A phenylalanine on a surface loop, ringed by antibody side chains, stood out at this site on a bulb-type lectin domain-containing protein from Mucilaginibacter. The binder was an antibody Fv. All structures and outcomes here were computed, not measured, with each effect inferred by comparing predicted interfaces.

The target sequence was: MRYTIDLNKITLANGYSIEFNYKIKKTLTVHDVVIIVIDPPYDVIYNYNVFAISLTGDFLWRIGEIGSYCWESDHCPYVEAIVNENHELVLFNWCDTAVIVNYQTGQVIRTYQTK

The starting heavy and light chains were: VH: EVQLQQSGAELVRPGALVKLSCKASGFDFERHLTHWVKQRPEQGLEWIGWILAYVNITIYDPRFRGKASITADTSSNTAYLQLSSLTSEDAAVYYCATSTIKYRHNMDYWGQGTTLTVSA VL: DIQMTQSPSSLFASLGGKVTITCKASQDISNKVAWFQHKPGKGPRLLIHYASTFQPGIPSRFSGSGSGRDYSFSISNLEPEDIATYYCLQTYDGVTFGGGTKLEIK

Computed backbone of the complex, before any changes:
């Protein structure tokens, strides 16, 4: 077992425990990188709610801005993460935007609307 | 110009709780890692964990889960180490140190240390 | 958990001489080794990271080498200010210091 989840905490196989501000909603492992989506309260604007750590506990990146649309005053946290058929990390936010991300760096490669 | 100023020596009773502080200046505290390290005589250095203050993410060595709690106050650029249920094994010098996220193992700057004594 | 076995635990050397300290990891740690100098009353000082890369301002008489599980740290042309305890540190999987080597100069 590579890691376990308990509310806002992830415990890695080496026994190290990482704690976040909010409950962990989703995790996805891409090679040796753990993608973590946390679940902010609906009454808080917290749109950059995706983080990456290594399986050994290194902090790698936090998702950044995705351009000029709908991030300032809107509630657009991420709700899902997958690896697509082209082996790309795809994040989906609450505002119908899919974001393709370099899993090693967190760099936003491109975006598209899902509706 | 980079400085980490730690709080003064503490003398506490077994079973008590203590909170040590580490005030940072001369760098971007909230976007650097702040580490805590324990030193006991004859036992060398033990890494406790770090905090990344701007997102309030902490990590702990399994030997310190339940013992240590690391927090930060970004308004005062201060990191804290709280130790609970103190025993004689917690008596040590505690250091804070800083590193960048990219080079997290490069703990370049260290505080002067805080001596914790646990007396009966 | 990765163990770091540092040797020797203490040593004596002459001014102008050379010493070598070793650290052996319990597994391959891919050069994720740092070396620290620690003098009483001060915080540790980072000398070398990634097995052999110098921190800014570190004298060239310090050196680090190694790969895999086996790493070495050397001080040549020893000076009185080199009296200290030296530690290796692995950061490949978790964070583990070696047991330390106390250096005395006679």
């Amino acid at each position: 077992m590579r890691y376990t989840i308990d509310l806002n905490k992830i415990t890695l196989a080496n026994g190290y425990s990482i704690e976040f501000n909010y409950k962990i909603k989703k995790t996805l492992t891409v090679h040796d990188v753990v993608i973590i989506v946390i679940d902010p309260p609906y009454d808080v604007i917290y749109n950059y709610n995706v983080f990456a750590i290594s399986l050994t506990g290194d902090f790698l990146w936090r998702i950044g801005e995705i351009g000029s649309y709908c991030w300032e005053s809107d509630h657009c946290p991420y709700v899902e993460a997958i690896v697509n058929e082209n082996h790309e990390l795809v994040l989906f936010n609450w505002c119908d935007t899919a974001v393709i991300v370099n899993y090693q760096t967190g760099q936003v490669i491109r975006t598209y609307q899902t509706k | 110009e980079v400085q980490l100023q730690q709080s003064g020596a503490e003398l506490v009773r077994p079973g008590a709780l203590v909170k040590l502080s580490c005030k940072a200046s001369g760098f971007d505290f909230e976007r650097h890692l702040t580490h805590w390290v324990k030193q006991r005589p004859e036992q060398g250095l033990e890494w406790i964990g770090w905090i990344l203050a701007y997102v309030n993410i902490t990590i702990y060595d399994p030997r310190f889960r339940g013992k240590a709690s690391i927090t930060a106050d970004t308004s005062s650029n201060t990191a804290y180490l709280q130790l609970s249920s103190l025993t004689s094994e917690d008596a040590a010098v505690y250091y804070c140190a800083t590193s960048t996220i990219k080079y997290r193992h490069n703990m370049d700057y260290w505080g002067q240390g805080t001596t914790l004594t646990v007396s009966a | 958990d990765i163990q770091m076995t540092q040797s020797p635990s203490s040593l004596f050397a002459s001014l102008g001489g050379k010493v070598t300290i070793t650290c052996k990891a319990s597994q391959d740690i891919s050069n994720k080794v740092a070396w620290f100098q620690h003098k009483p009353g001060k915080g540790p000082r980072l000398l070398i990271h990634y097995a052999s890369t110098f921190q800014p301002g570190i004298p060239s008489r310090f050196s680090g080498s190694g790969s895999g599980r086996d790493y070495s740290f050397s001080i040549s042309n020893l000076e009185p200010e080199d009296i200290a305890t030296y530690y290796c540190l692995q950061t490949y999987d978790g964070v583990t210091f070696g047991g330390g080597t106390k250096l005395e100069i006679k």

Numbering runs sequentially along each chain. Binder residues are always marked heavy or light, and unmarked residues belong to the target.

That phenylalanine, Phe59, lay against heavy Trp50, Leu52, Ile57 and Ile101. Nearby, heavy Thr58 and Tyr60 paired backbone to backbone with Glu19 and Ser17 on a target strand, whose Tyr16 met both antibody chains. Each variant was compared with the template, the best design up to that point.

The first variant combined heavy Thr58→His in CDR-H2 with light Val95→Trp in CDR-L3. The old residues had made backbone hydrogen bonds to Glu19 and Tyr16, respectively. Predicted binding was about unchanged, and the template stayed. Both new residues kept those bonds and packed against their partners, while heavy Trp50 gained a bond to the Gly57 backbone. Heavy Asp61 lost its bond to Tyr16 and heavy Ile101 left Phe59, so gains and losses may have cancelled.

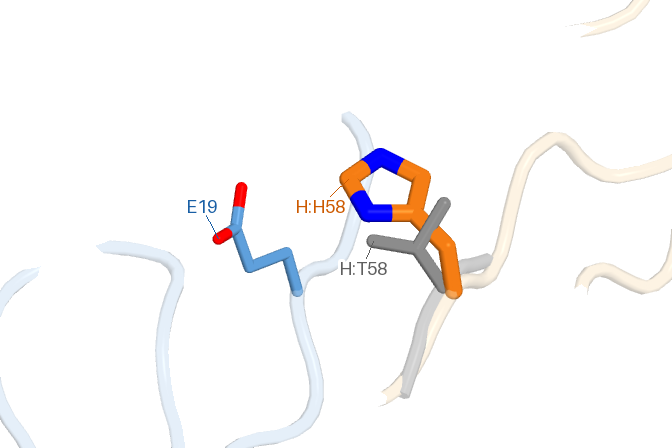
Heavy Thr58→His beside Glu19, with the old side chain gray, the new one orange and target residues blue. These views use one predicted model apiece and draw its polar contacts as dashes; the text goes by what most predictions agree on, which may be fewer bonds.

Heavy Ile57→Leu came with heavy Thr58→Val. The isoleucine had packed against Phe20, Phe51 and Phe59, and the threonine had paired with Glu19. Modelled binding fell sharply, and the variant was dropped. No reliable pose emerged. Leucine branches farther from the backbone than isoleucine and may have fitted the aromatic cluster poorly, but the valine could also have been responsible.

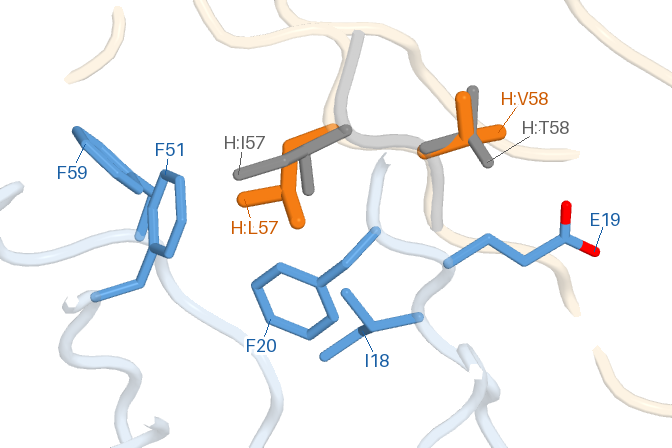
Heavy Ile57→Leu and Thr58→Val near Glu19, Phe20, Phe51 and Phe59.

Heavy His105→Asn changed a CDR-H3 residue with no steady target contact, while light Asp93→Asn changed a CDR-L3 residue that hydrogen-bonded to Asn14 and packed on Thr56. The pair was expected to raise affinity and became the template. Light Asn93 kept both interactions, showing that the bond needed no charge, and heavy Asn105 made no lasting contact. The contacts did not explain the gain.

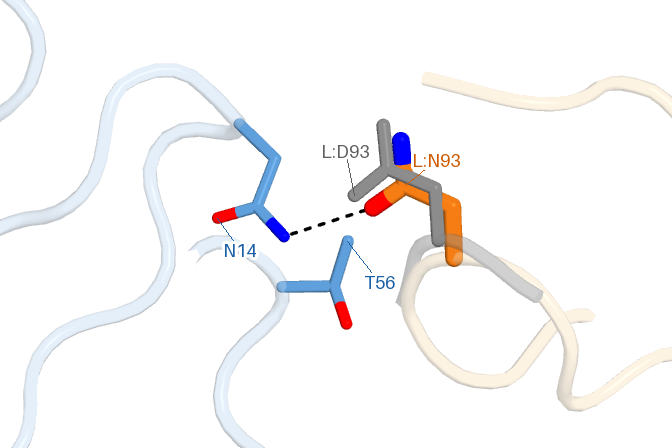
Light Asp93→Asn beside Asn14 and Thr56.

Heavy Trp50→Asn and heavy Tyr54→Val shrank CDR-H2 aromatics. The tryptophan had packed on Phe59, and the tyrosine had only brushed Phe59 and Arg62. Interaction with the target was predicted to be disfavoured, so the template stood. Neither new residue held a contact. Losing the broad indole surface against Phe59 seemed the likelier cost.

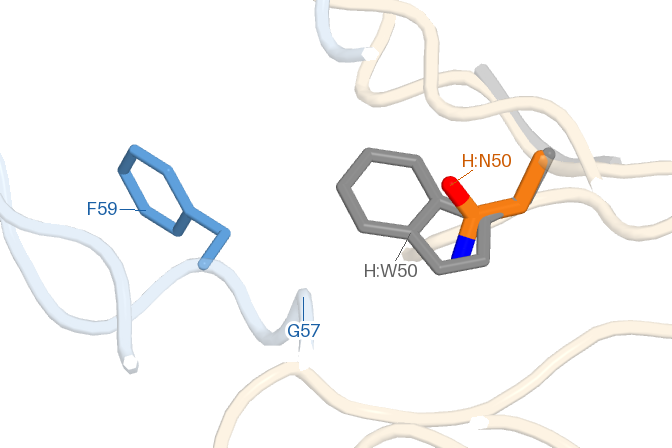
Heavy Trp50→Asn near Gly57 and Phe59.

The next variant joined heavy Val55→Leu in CDR-H2 to heavy Arg104→Tyr in CDR-H3. The valine had packed on Phe51 and Arg62, and the arginine had packed and formed a salt bridge with Asp58. The modelled grip loosened, and neither was kept. Heavy Leu55 retained the packing and made a backbone bond to Asn21. Heavy Tyr104 merely rested on Asp58, so giving up a polar interaction there without a substitute probably hurt.

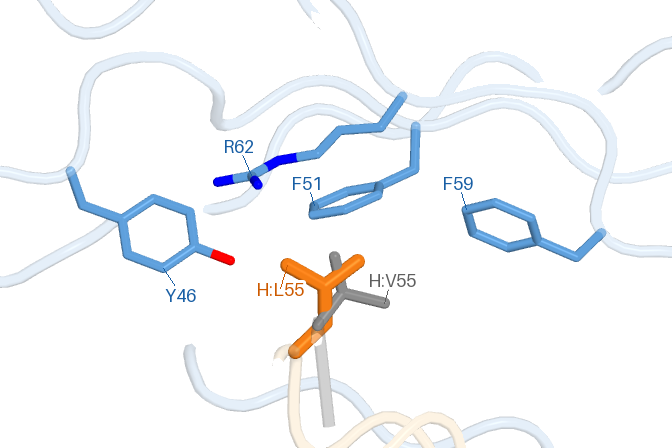
Heavy Val55→Leu among Tyr46, Phe51, Phe59 and Arg62.

Heavy Asn56→Gly removed a CDR-H2 side chain that packed and hydrogen-bonded with Asn21, and heavy Arg104→Ser removed the partner of Asp58. The computed consequence was a loss of binding, leaving the template in place. Heavy Gly56 only grazed Glu19 and Asn21, and heavy Ser104 hardly reached Asp58. Both were probably too short, and a bond gained from heavy Arg65 to the Gly15 backbone did not compensate.

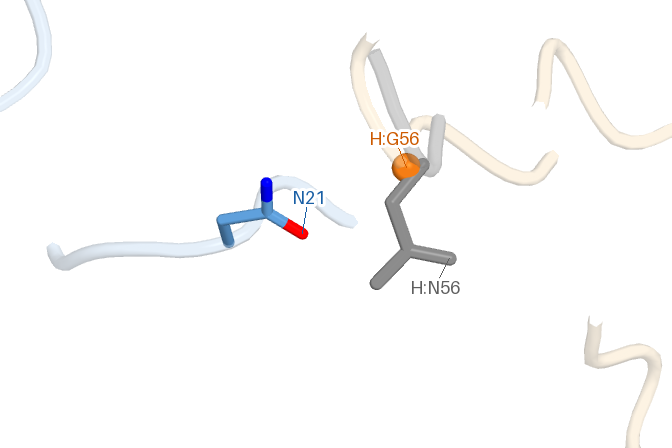
Heavy Asn56→Gly beside Asn21.

In CDR-L3, light Asn93→Gln accompanied light Gly94→Leu. The asparagine had engaged Asn14 and Thr56, and the glycine had sat at the fringe of Asn14, Tyr16 and Thr56. Predicted binding was greatly impaired, and the pair was discarded. The complex had no dependable pose. Glycine permits tight spaces and unusual backbone angles, either of which leucine might have upset, though the longer glutamine could have contributed.

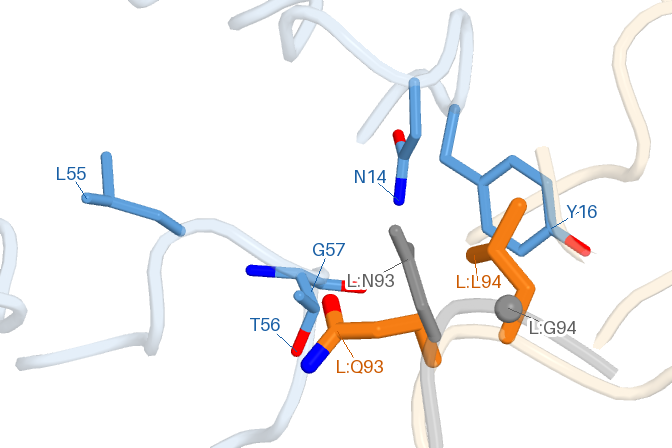
Light Asn93→Gln and Gly94→Leu, laid onto the earlier design's pose, near Asn14, Tyr16 and Thr56.

Heavy Leu52→Tyr and light Val95→Tyr put rings where the leucine had packed on Phe59 and the valine backbone had bonded to Tyr16. Predicted binding was far down, and the template held. Both interactions survived, and light Asn93 added packing on Asn14, so the contacts offered no explanation. Since light position 95 had accepted tryptophan, suspicion fell more on crowding at heavy position 52.

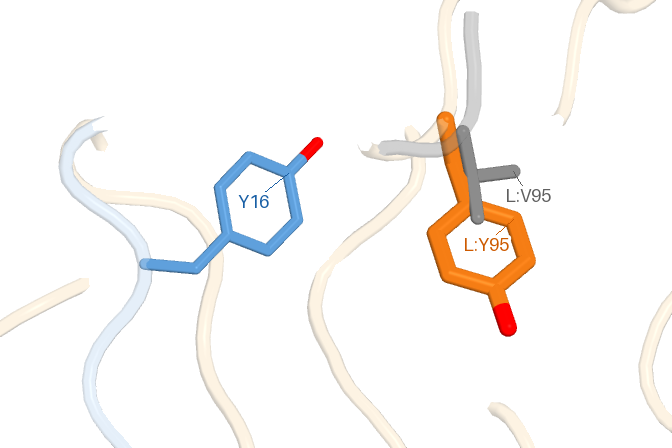
Light Val95→Tyr beside Tyr16.

Heavy Arg104→Phe, at the salt bridge to Asp58, was paired with light Gly94→Asn, at the glycine skirting Asn14, Tyr16 and Thr56. These were expected to lower affinity greatly and were not retained. No trustworthy pose was found. Phenylalanine cannot hydrogen-bond to a carboxylate, and the shared loss of pose with light Leu94 suggested that the glycine mattered too.

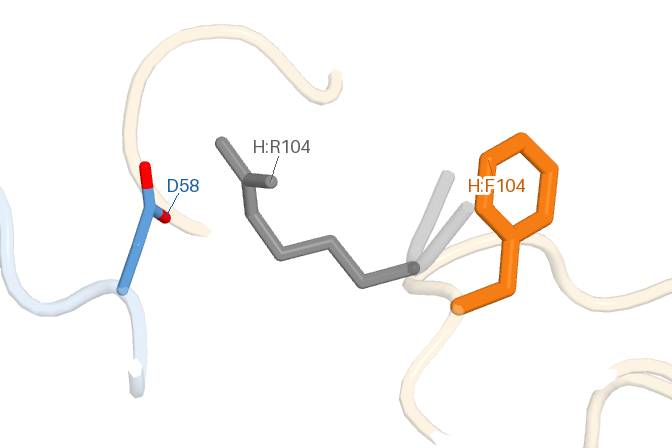
Heavy Arg104→Phe, laid onto the earlier design's pose, beside Asp58.

Heavy Tyr54→Met altered the light contact with Phe59 and Arg62, while heavy Arg104→Tyr again replaced the residue bridging to Asp58. Interaction was strongly disfavoured in the model, and the template remained. Heavy Met54 just brushed Arg62, and heavy Tyr104 scarcely met Asp58. An aromatic ring again seemed a poor partner for that acid, although the methionine may have deepened the loss.

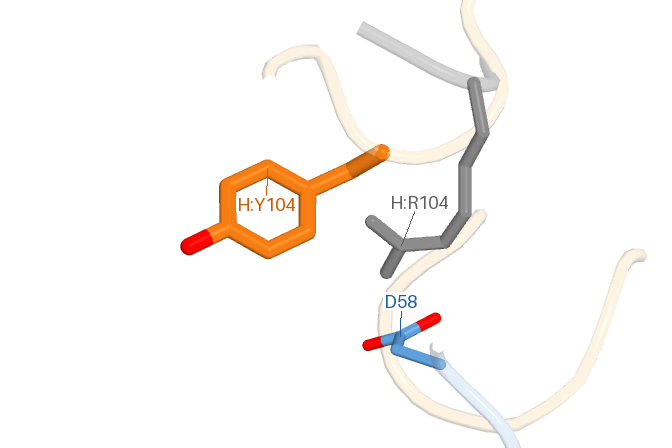
Heavy Arg104→Tyr beside Asp58.

Heavy Arg104→Asn came with light Asn93→Trp. The arginine had held Asp58, and the asparagine had bonded to Asn14 and packed on Thr56. The predicted grip tightened, making this the template. Heavy Asn104 packed on Asp58 and hydrogen-bonded to the Phe59 backbone, and heavy Asn105 now bonded to Asp58. Light Trp93 traded its hydrogen bond for packing across Ala13, Asn14 and Thr56, while heavy Asp61 lost its bond to Tyr16. Neutral amides had apparently stood in for the salt bridge, though the tryptophan's share was unresolved.

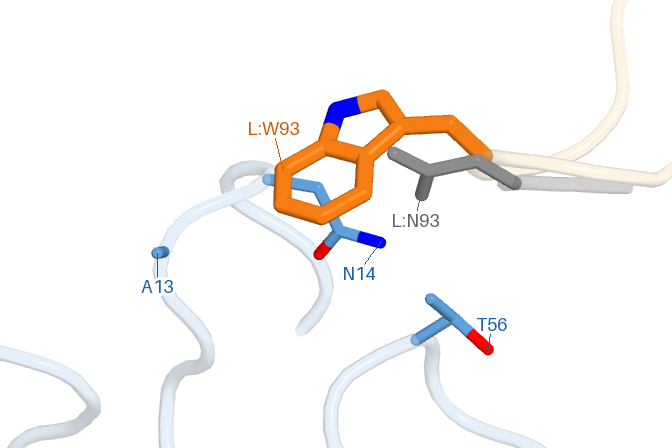
Light Asn93→Trp beside Ala13, Asn14 and Thr56.

Heavy Trp50→Tyr and heavy Thr58→His changed residues that had packed on Phe59 and paired with Glu19. The computed result was a large loss, and both were set aside. Heavy Tyr50 bonded to the Gly57 and Phe59 backbones but no longer packed on the ring. Heavy His58 kept the pairing and packed on Glu19, while heavy Val55 and Asn56 lost some hold on Asn21. The histidine had been tolerated earlier, which suggested that hydrogen bonds could not replace the tryptophan's packing.

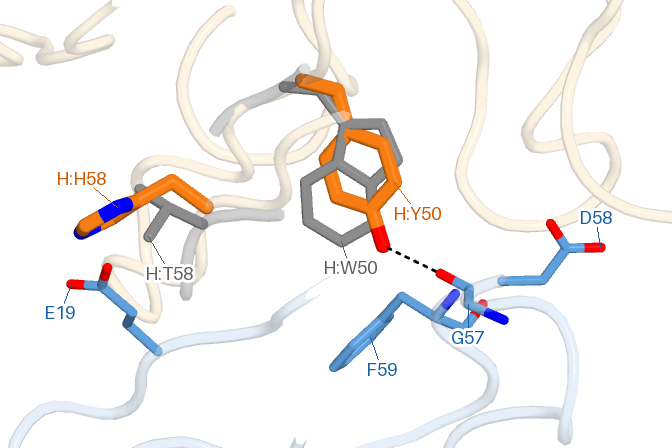
Heavy Thr58→His and Trp50→Tyr near Glu19, Gly57, Asp58 and Phe59.

Heavy Asn56→Ser shortened the partner of Asn21, and heavy Ile101→Ser shortened a CDR-H3 residue lying on Phe59. Modelled binding was severely impaired, so the template was kept. Heavy Ser56 only skimmed Glu19 and Asn21, heavy Ser101 had no steady contact, and heavy Asn104 let go of Asp58 and Phe59. Heavy Tyr103 picked up Phe59 and heavy Tyr54 picked up Arg62, but the rearranged loops apparently could not make up for the missing side chains.

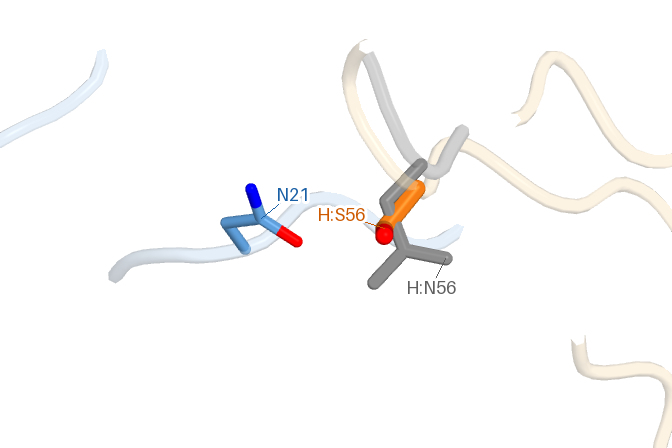
Heavy Asn56→Ser beside Asn21.

Heavy Leu52→Ile and heavy Thr58→Ile replaced the leucine against Phe59 and the threonine paired with Glu19. Computed binding was well down, and neither went forward. Both isoleucines kept those interactions, but their surroundings shifted. Heavy Ile101 gave way to heavy Tyr103 on Phe59, heavy Ile59 left Gly57, and heavy Asn56 stopped packing on Asn21. Altered branching may have disturbed the fit around Phe59, or a nonpolar side chain may have suited Glu19 poorly.

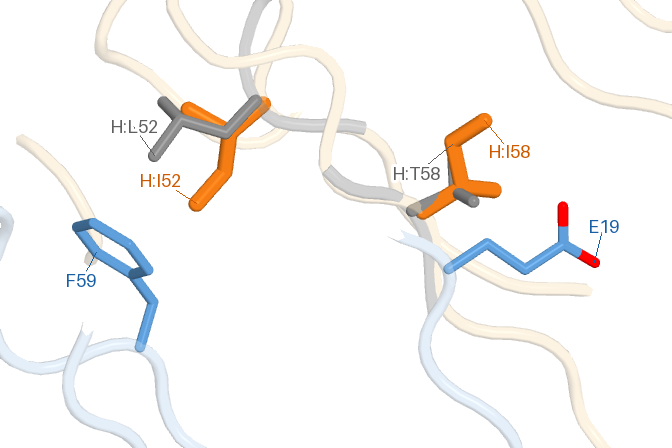
Heavy Thr58→Ile and Leu52→Ile near Glu19 and Phe59.

Heavy Thr58→Lys, at the backbone pairing with Glu19, was combined with light Trp93→Asn, which undid the tryptophan spread over Ala13, Asn14 and Thr56. Affinity was expected to rise, and this became the template. Heavy Lys58 kept the pairing and packed along Glu19, while light Asn93 recovered its bond to Asn14 and stayed on Thr56. A positive charge near the glutamate plausibly helped, although no salt bridge appeared and the reversion may have contributed.

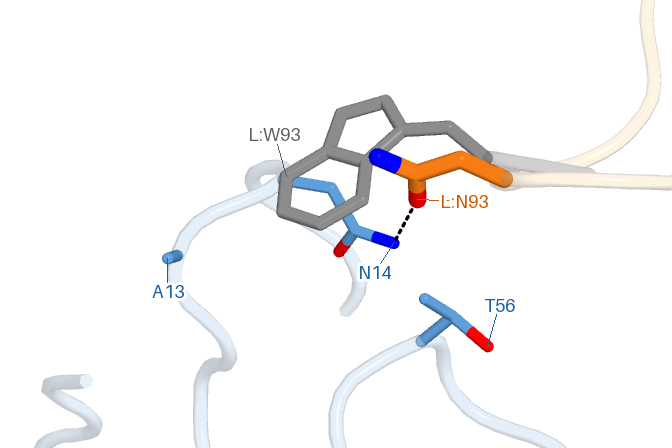
Light Trp93→Asn beside Ala13, Asn14 and Thr56.

Heavy Ile59→Leu altered a CDR-H2 residue packed on Tyr16, Ile18 and Gly57, and light Val95→Pro altered the backbone bonded to Tyr16. The model disfavoured binding, and the template stayed. Heavy Leu59 exchanged Gly57 for Ser17, light Pro95 lost steady contact, and light Asn93 lost its bond to Asn14. Proline has no backbone NH and stiffens a loop, which could explain the light chain losses, but the leucine was not tested alone.

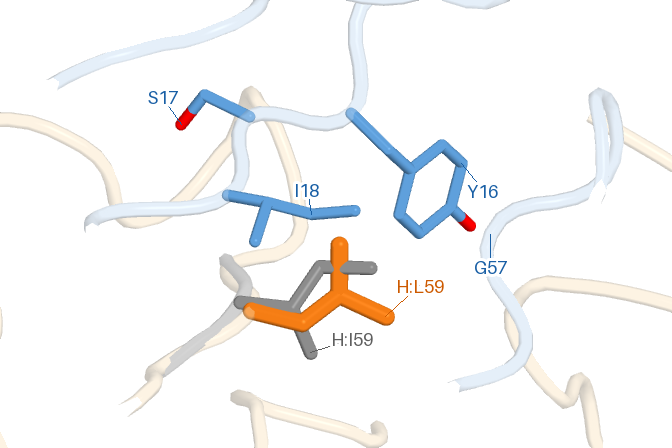
Heavy Ile59→Leu among Tyr16, Ser17, Ile18 and Gly57.

Heavy Val55→Thr and light Val95→Leu replaced valines whose backbones bonded to Asn21 and Tyr16, the former also packing on Phe51 and Arg62. The predicted grip stayed about as it was, and so did the template. Both bonds persisted, and heavy Thr55 packed on Phe51 and Phe59. Heavy Tyr54 gained a backbone bond to Arg62, while heavy Lys58 stopped packing on Glu19. Backbone-mediated bonds probably made these positions forgiving.

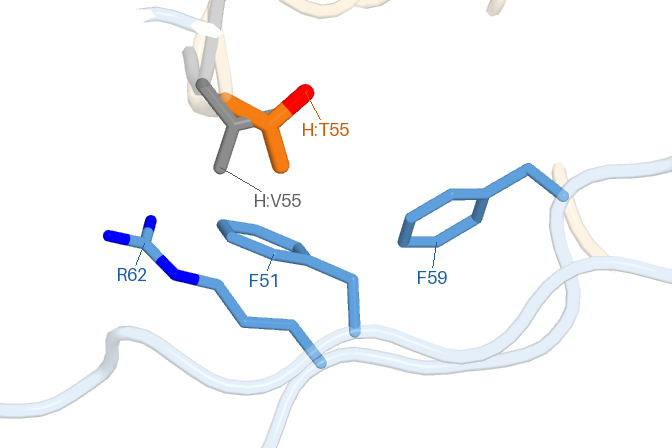
Heavy Val55→Thr near Phe51, Phe59 and Arg62.

The best design overall carried heavy Thr58→Lys, Arg104→Asn and His105→Asn with light Asp93→Asn. Its predicted binding was far better than the start's, and its interface was modelled with confidence.

Its sequences were: VH: EVQLQQSGAELVRPGALVKLSCKASGFDFERHLTHWVKQRPEQGLEWIGWILAYVNIKIYDPRFRGKASITADTSSNTAYLQLSSLTSEDAAVYYCATSTIKYNNNMDYWGQGTTLTVSA VL: DIQMTQSPSSLFASLGGKVTITCKASQDISNKVAWFQHKPGKGPRLLIHYASTFQPGIPSRFSGSGSGRDYSFSISNLEPEDIATYYCLQTYNGVTFGGGTKLEIK

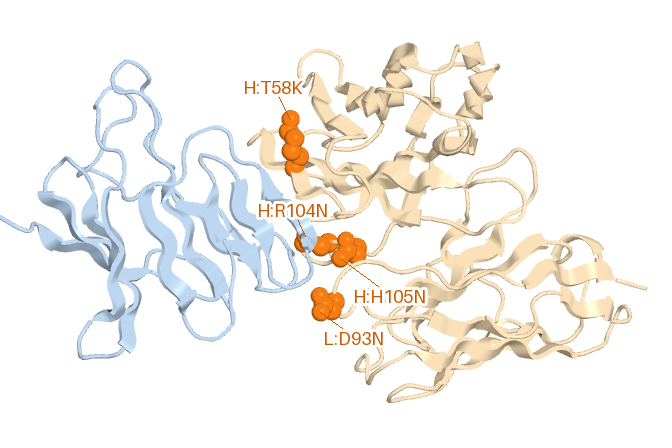
The whole final complex, with the target pale blue, the binder pale orange and side chains that differ from the start as orange spheres.

Replacements always came in pairs, so lessons about single positions remained inferences. The predictions favoured closely fitted nonpolar side chains around Phe59 and its neighbours: heavy Trp50, Leu52, Ile57 and Ile101, with heavy Ile59 against Tyr16 and Ile18. Along the target strand, they favoured intact backbone bonds from heavy positions 58 and 60 and light position 95, with lysine at heavy 58 beside Glu19. At the polar rim they favoured asparagines, at heavy 56 for Asn21, heavy 104 and 105 for Asp58 and the Phe59 backbone, and light 93 for Asn14.

Heavy 55 and light 95 allowed some variety. The predictions argued against shrinking or reshaping the side chains around Phe59, shortening heavy Asn56, placing aromatics or serine at heavy 104, using valine or isoleucine at heavy 58, replacing light Gly94, and putting proline at light 95.